The starting design is a nanobody (VHH) modelled against a gamma-glutamylcyclotransferase family protein from Rhodothermales, with all three CDR loops on the target. Every structure and binding outcome here is a computed prediction, not a measurement.

Target sequence: MTNAPSHLMTYGSLMQATGMQQKLGVAPQLAFEAPCHVHGRLYDLGDFPGAVPVQEGAGDDEDATVQGELYRLRSTNVLTRIDQYEGYDPNRESASLFVRRPVIAKPMDIRAWIYWYNGSVDGVPVVESGQWPAGHQGAA

Starting nanobody: QVQLVESGGGLVQPGGRLRLSCAASGFTSKGYTMQWYRQSPGTERELVAAIISRNDSTDYGDSVKGRFTISRDNAKTTVYLEMNSLKPEDTATYYCSAKVKLDQYWGRGTQVTVSS

This is the structural model for those sequences.
């Protein structure tokens, strides 16, 4: 409990530019700190991306990264609302679309929460840059 | 527009089997979850089974564990509920549901009646 991350890394529909933080009413509880990245592979799910973890040093994509934004949580109560948005139910993780896990946000080496995509990536396009959106989504 | 269309309901004798199908269309996202719910008159709607497409991960309501199986086709557009060893208490309207972030969608339901 006391070792829970005090930060959140976002890489998709919860990033600043999307407007979703305001729509959910969570923006006051999220203090933007910096751009960041984590080890992971990013997939294009259409309306939003999904990131999956990769093992450091494993396979061809050992250096794959997901680009995002680091926020300090002003209140951990905000995670209840974000969990609902991401489809994370800690009592039913096997049926959750995204699962919340700790990760190390680089380059600052800060522990943060991330929402990993928990569904199949079979047939889902990889976002090679690791960045969502890559400036202008209209190109895609 | 997301649409969910259930089929496969009907009248069956106790101990029988049925296979329900839910055809999903109109999603703009590849990431979503699918569920089956059921409701008998005078009761609250209850979760029967849920699935995501990773590692055949599933969840079941306690009253159907071991008797019902949820599955998906390779195209991930149709979800099935195989119901075995049916009992009169399984009589209900069965609803297909899908969830994408906060958006939840429902089919119109299909009736399952288990009666001798």
């Amino acid at each position: 409990m006391t070792n829970a991350p005090s930060h959140l890394m976002t890489y998709g529909s919860l990033m600043q530019a999307t407007g979703m933080q305001q729509k959910l009413g969570v923006a006051p509880q999220l203090a933007f700190e910096a751009p960041c990245h984590v080890h992971g592979r990013l997939y294009d799910l259409g309306d939003f991306p999904g990131a999956v973890p990769v093992q450091e040093g494993a396979g061809d994509d050992e250096d794959a990264t997901v680009q995002g934004e680091l926020y300090r949580l002003r209140s951990t109560n905000v995670l209840t609302r974000i969990d609902q948005y991401e489809g994370y139910d800690p009592n039913r993780e096997s049926a959750s679309l995204f699962v919340r896990r700790p990760v190390i946000a680089k380059p600052m080496d800060i522990r943060a929460w991330i929402y990993w995509y928990n569904g199949s990536v079979d047939g889902v396009p990889v976002v090679e840059s690791g960045q969502w959106p890559a400036g202008h989504q209209g190109a895609a | 527009q997301v649409q969910l269309v259930e089929s496969g309901g009907g009248l069956v004798q106790p101990g029988g089997r049925l296979r329900l199908s839910c055809a999903a269309s109109g999603f703009t996202s590849k990431g979503y979850t699918m569920q089956w719910y059921r409701q008998s008159p005078g009761t609250e709607r209850e979760l029967v089974a849920a699935i995501i497409s990773r590692n055949d991960s599933t969840d079941y309501g306690d009253s159907v564990k071991g008797r019902f199986t949820i599955s998906r086709d390779n195209a991930k557009t149709t979800v099935y509920l195989e119901m075995n060893s049916l009992k009169p208490e399984d009589t209900a309207t069965y609803y297909c549901s899908a969830k994408v972030k906060l958006d939840q969608y429902w089919g119109r339901g299909t009736q399952v009646t288990v009666s001798s």

Residues are numbered sequentially along each chain, not by an antibody scheme. CDR1 lies along the target loop from Leu45 to Phe48 and also reaches Leu97. CDR2 meets the target loops around Ser94 and Asn118, with binder Asp59 salt-bridged to target Arg92. In CDR3, Val100, Lys101 and Leu102 together cover target Phe48, Gln84 and Tyr85, and Lys101 pairs with target Glu86.

## Variant 1

What do the binder swaps Ser29→Ile/Tyr32→Phe/Leu102→Tyr do? Predicted affinity falls sharply, and the starting design remains the running best. Ser29 originally hydrogen-bonds to the backbone of target Leu45, while Leu102 rests on target Gln84 and Tyr85. The variant cannot be placed reliably on the target, so there are no new contacts to show which swap is responsible.

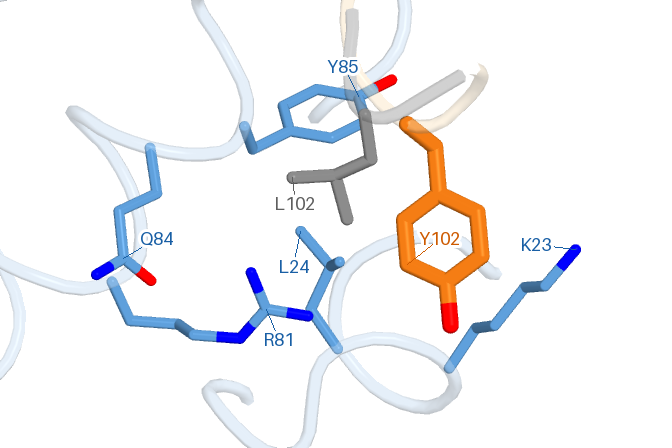
Leu102→Tyr near target Leu24, Gln84 and Tyr85, with the old side chain gray, the new one orange and target residues blue. In every panel, a dashed line is a polar contact in that particular model; only those that persist from model to model count as bonds in the text.

## Variant 2

How does Ser53→Asn/Ser57→Ala fare in CDR2? It is predicted to be advantageous and becomes the running best. Position 53 has no stable contact in either form, and Ala57 sits against target Ser94 as serine did. Elsewhere, binder Ile52 gains target Gly119 and binder Leu102 gains target Leu24. The nanobody may settle differently, though neither swap can be credited alone.

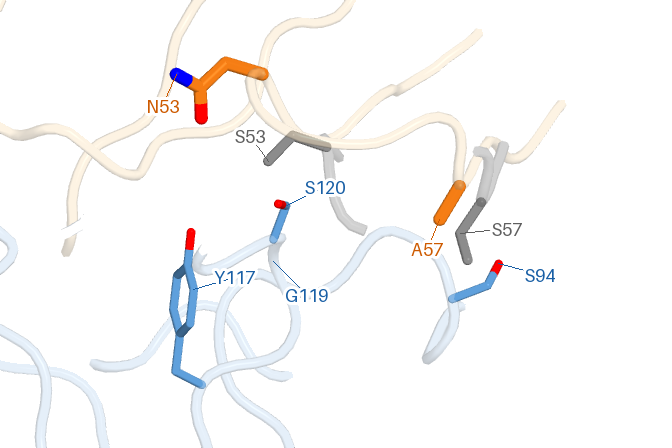
Ser53→Asn/Ser57→Ala with target Ser94, Tyr117, Gly119 and Ser120.

## Variant 3

What follows from Lys30→Ile/Met34→Ile/Ala57→Ser? The modelled interaction gets stronger, and all three swaps are carried forward. Ile30 keeps the backbone-to-backbone hydrogen bond with target Leu45 and touches Leu45 and Val124 instead of Leu45 and Pro125, a nonpolar setting that plausibly suits isoleucine. The restored Ser57 hydrogen-bonds to the backbone of target Ser94, while position 34 makes no lasting contact.

Binder Ser29 gains target Asp47, and the backbone of binder Tyr60 bonds to target Arg92. Binder Ile52 and Arg54 let go of target Gly119 and Ser120, respectively. Each swap's share is unknown.

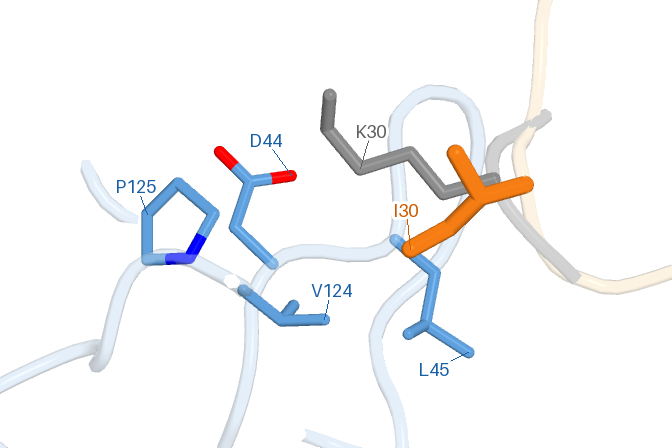
Lys30→Ile with target Leu45, Val124 and Pro125.

## Variant 4

Does Leu102→Phe matter in CDR3? Predicted affinity is about level, so leucine stays. The ring keeps target Leu24 and Tyr85 but loses Gln84, suggesting that either hydrophobic side chain serves this helical patch.

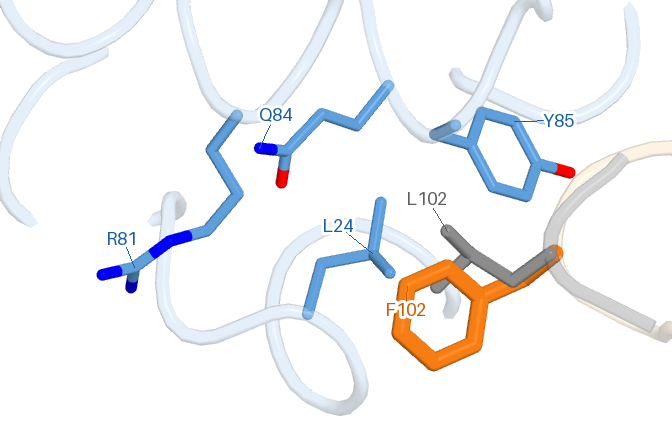
Leu102→Phe with target Leu24, Gln84 and Tyr85.

## Variant 5

What about Gly31→Ala/Asp59→Ser? The predicted effect is negative, and neither swap is kept. Ala31 meets target Phe48 and Leu97, which glycine only grazes, but binder Thr33 loses Leu97. Uncharged Ser59 gives up the salt bridge to target Arg92. That is a likely cost, although the alanine may contribute.

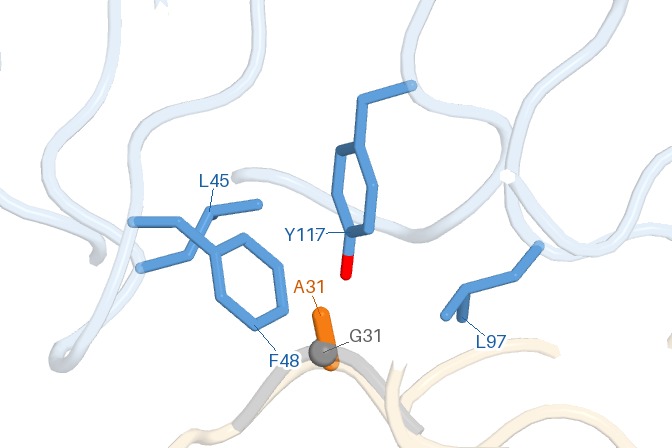
Gly31→Ala with target Leu45, Phe48, Leu97 and Tyr117.

## Variant 6

What does Tyr32→Phe do alone? It is predicted to be tolerated, with no real gain, and is not adopted. Both rings merely brush target Leu97, so the hydroxyl appears dispensable.

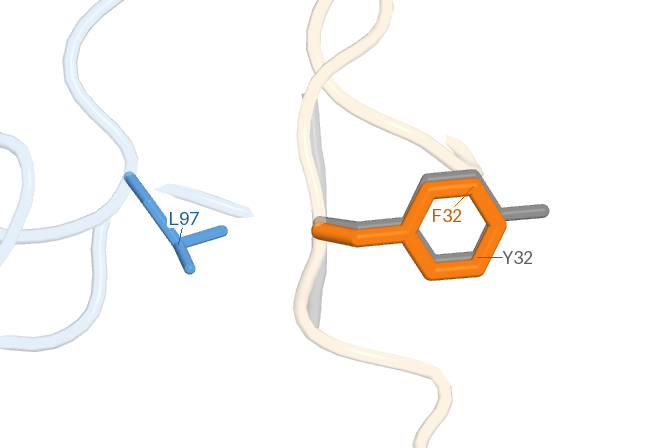
Tyr32→Phe with target Leu97.

## Variant 7

How does Ser57→His compare with the running best? The modelled interaction is essentially unchanged, and serine remains. Histidine also hydrogen-bonds to the backbone of target Ser94, which may explain the tie.

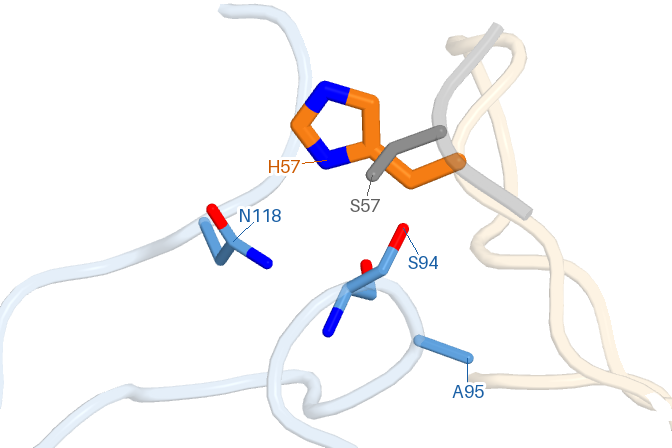
Ser57→His with target Ser94, Ala95 and Asn118.

## Variant 8

What comes of Asn55→Ser in CDR2? Predicted affinity rises, and the swap joins the running best. Asn55 hydrogen-bonds to the backbone of target Asn118 and lies against Gly119, whereas serine only skims target Ser120. Since contacts are lost, they do not explain the gain.

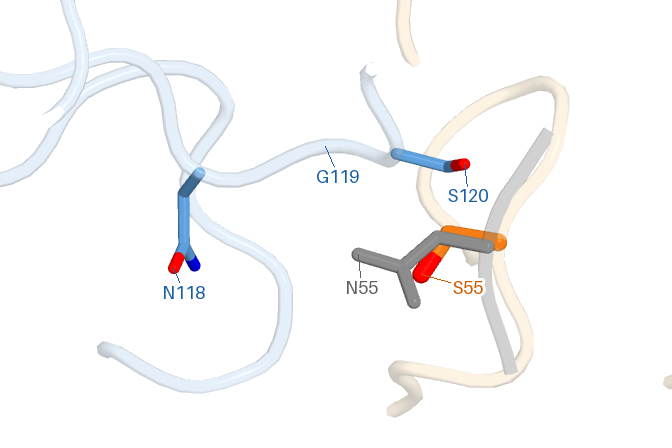
Asn55→Ser with target Asn118, Gly119 and Ser120.

## Variant 9

How does CDR1 respond to Ser29→Gly/Ile30→Phe? The predicted effect is roughly neutral, and the running best stands. Gly29 loses serine's hydrogen bond to target Leu45 and its packing against Asp47 and Phe48. Phe30 retains isoleucine's backbone bond and its contacts with target Leu45 and Val124. Either both swaps matter little or their effects cancel.

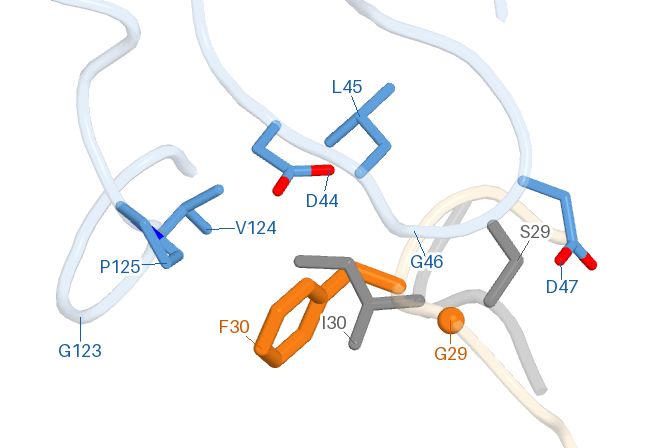
Ser29→Gly/Ile30→Phe with target Leu45, Gly46, Asp47 and Val124.

## Variant 10

What happens with Thr33→Glu/Ser57→Lys? The pair is predicted to be highly damaging and is dropped. Thr33 rests on target Leu97, while Glu33 hardly engages it. Lys57 trades the bond to target Ser94 for bonds to Asn118, and binder Leu47 loses target Arg92. A carboxylate beside a nonpolar leucine is plausibly costly, but the lysine could also be responsible.

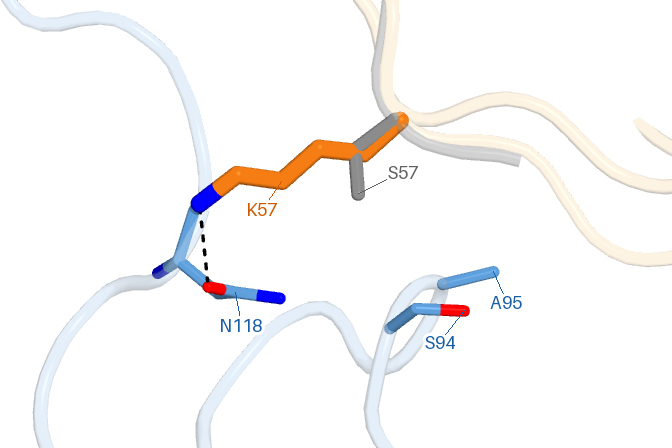
Ser57→Lys with target Ser94, Ala95 and Asn118.

## Variant 11

Which way does Ser29→Arg move the prediction? The modelled interaction gets weaker, so serine stays. Arginine forms a salt bridge with target Asp47, but serine's packing and its bond to the target Leu45 backbone disappear, as does the bond from binder Thr28 to Asp47. The new charge pair apparently fails to repay the disturbance from a long side chain.

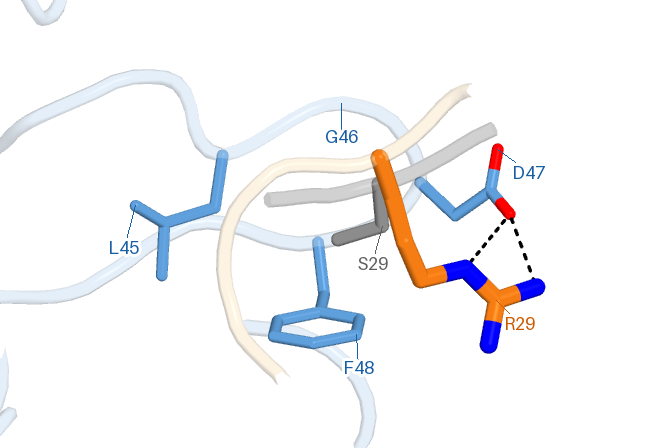
Ser29→Arg with target Leu45, Gly46, Asp47 and Phe48.

## Variant 12

What is the effect of Gly31→Ser/Tyr32→His/Ser57→Pro? Predicted affinity falls steeply, and none is kept. Ser31 gains a hydrogen bond to target Tyr117, and His32 still only grazes Leu97. Proline, which cannot donate a hydrogen bond, loses the one to target Ser94. Binder Ser29 and Thr33 also lose their packing against target Asp47 and Leu97, respectively. Any of the swaps could contribute.

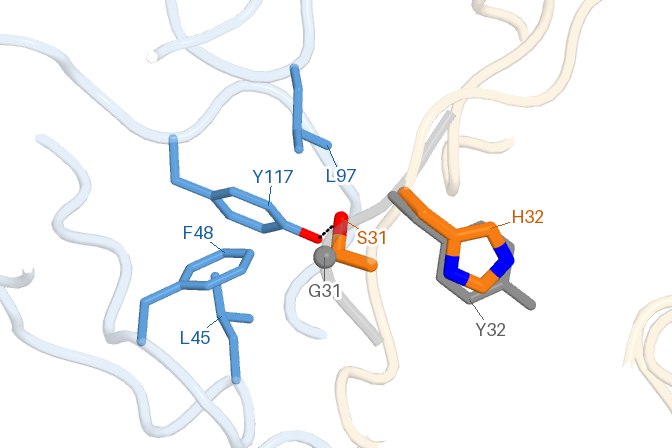
Gly31→Ser/Tyr32→His with target Phe48, Leu97 and Tyr117.

## Variant 13

How does Ile52→His fare in CDR2? The predicted effect is strongly negative, and isoleucine is retained. Ile52 fits against target Ala95, Ser96 and Asn118. Histidine bonds to the backbone of target Leu97 and touches Leu97 and Tyr117 through Gly119. Meanwhile, binder Asp59 loses its salt bridge, and binder Ser29 and Thr58 lose their bonds to target Leu45 and Ser94. The polar ring probably shifts the nanobody, so local gains come at a cost elsewhere.

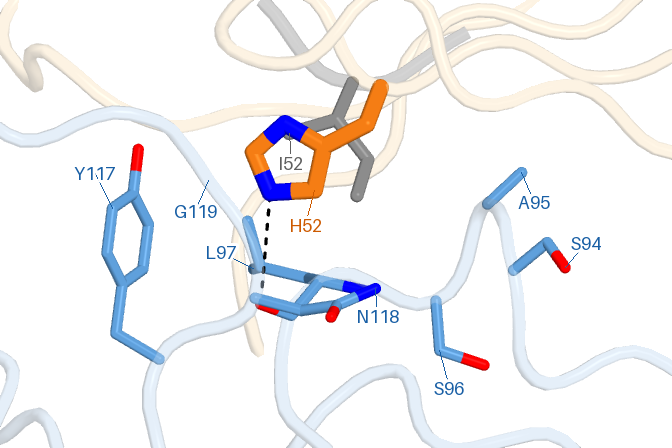
Ile52→His with target Ala95, Ser96, Leu97, Tyr117 and Asn118.

## Variant 14

What does Thr33→Tyr/Val100→Leu bring? The modelled interaction gets much weaker, leaving the running best unchanged. Tyr33 keeps target Leu97, adds Ser96 and bonds to the backbones of Ala95 and Leu97. Leu100 contacts target Phe48 as valine did. However, binder Ile52 loses target Ser96, and binder Thr58 loses target Ser94. The added bulk may displace CDR2, though the swaps cannot be separated.

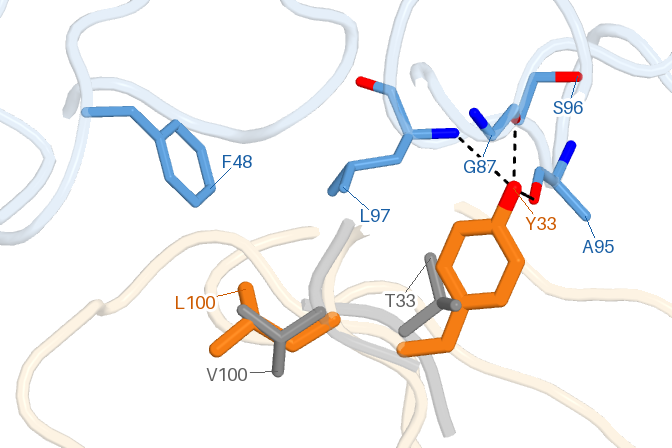
Thr33→Tyr/Val100→Leu with target Phe48, Ala95, Ser96 and Leu97.

## Variant 15

Where does Arg54→Phe lead? It is predicted to be severely damaging, so arginine stays. In the running best, this CDR2 residue hydrogen-bonds to the backbone of target Asp122, whereas phenylalanine makes only glancing contact with Ser120. This polar loop seems to suit a long hydrogen-bond donor better than a nonpolar ring.

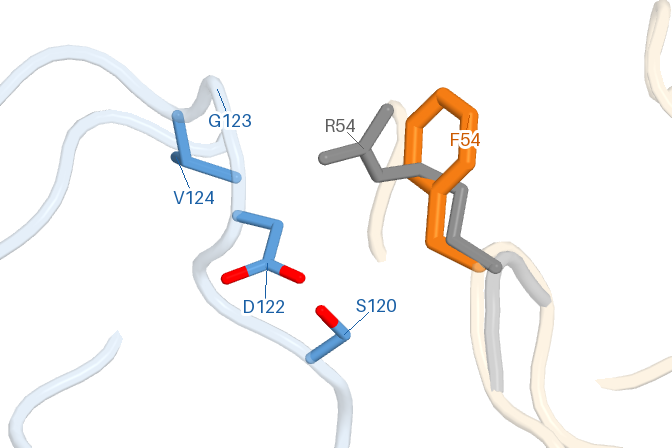
Arg54→Phe with target Ser120, Asp122, Gly123 and Val124.

## Variant 16

What results from Tyr32→Glu in CDR1? Predicted affinity falls far below the running best, and the swap is discarded. Tyrosine scarcely meets target Leu97, yet with glutamate no dependable binding arrangement emerges. Direct contacts do not explain this, but the ring may support the binder's own loop shape.

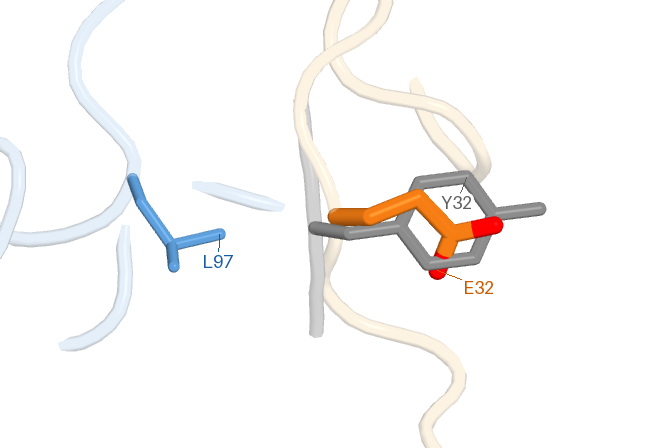
Tyr32→Glu with target Leu97.

## Variant 17

And what of Tyr32→Leu? The predicted effect is strongly negative, and tyrosine stays. Leucine likewise only brushes target Leu97, but binder Thr33 loses its hold on that residue, while binder Ile52 gains target Gly119. Since phenylalanine is tolerated, the position appears to need an aromatic ring and not just hydrophobicity.

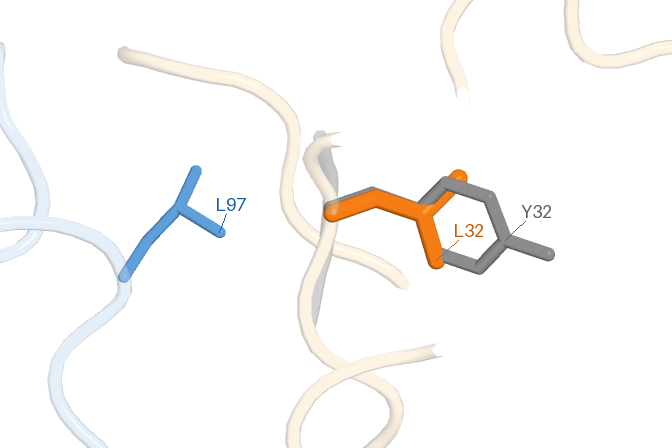
Tyr32→Leu with target Leu97.

## What the predictions favor

The overall best is variant 8, which differs from the start by Lys30→Ile/Met34→Ile/Ser53→Asn/Asn55→Ser. Its predicted binding is much better than the starting design's, and its interface is modelled with confidence.

Final nanobody: QVQLVESGGGLVQPGGRLRLSCAASGFTSIGYTIQWYRQSPGTERELVAAIINRSDSTDYGDSVKGRFTISRDNAKTTVYLEMNSLKPEDTATYYCSAKVKLDQYWGRGTQVTVSS

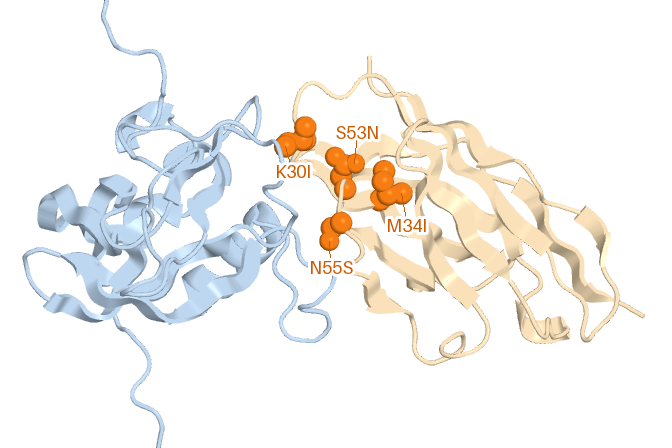
The final complex, with the target pale blue, the binder pale orange and side chains that differ from the start as orange spheres.

In CDR1, the predictions favor small residues such as Thr28 and Ser29 beside target Asp47, a hydrophobic residue at 30 against target Leu45 and Val124, tyrosine or phenylalanine at 32, and compact Thr33 on target Leu97.

In CDR2, they favor aliphatic Ile52, Arg54 reaching the target Asp122 backbone, and serine over asparagine at 55. Serine or histidine serves at 57 beside target Ser94, and acidic Asp59 complements target Arg92. In CDR3, leucine or phenylalanine at 102 covers target Leu24 and Tyr85. Binder Val100 and Lys101 hold target Phe48, with the lysine also pairing with Glu86, though neither is tested alone.

The predictions argue against arginine at 29, leucine or glutamate at 32, histidine at 52 and phenylalanine at 54. Less certainly, because these come only in combinations, they disfavor charge or bulk at 33, lysine or proline at 57, and loss of the acid at 59. Above all, they favor swaps that leave the surrounding interface largely intact over those that add a local bond at its expense.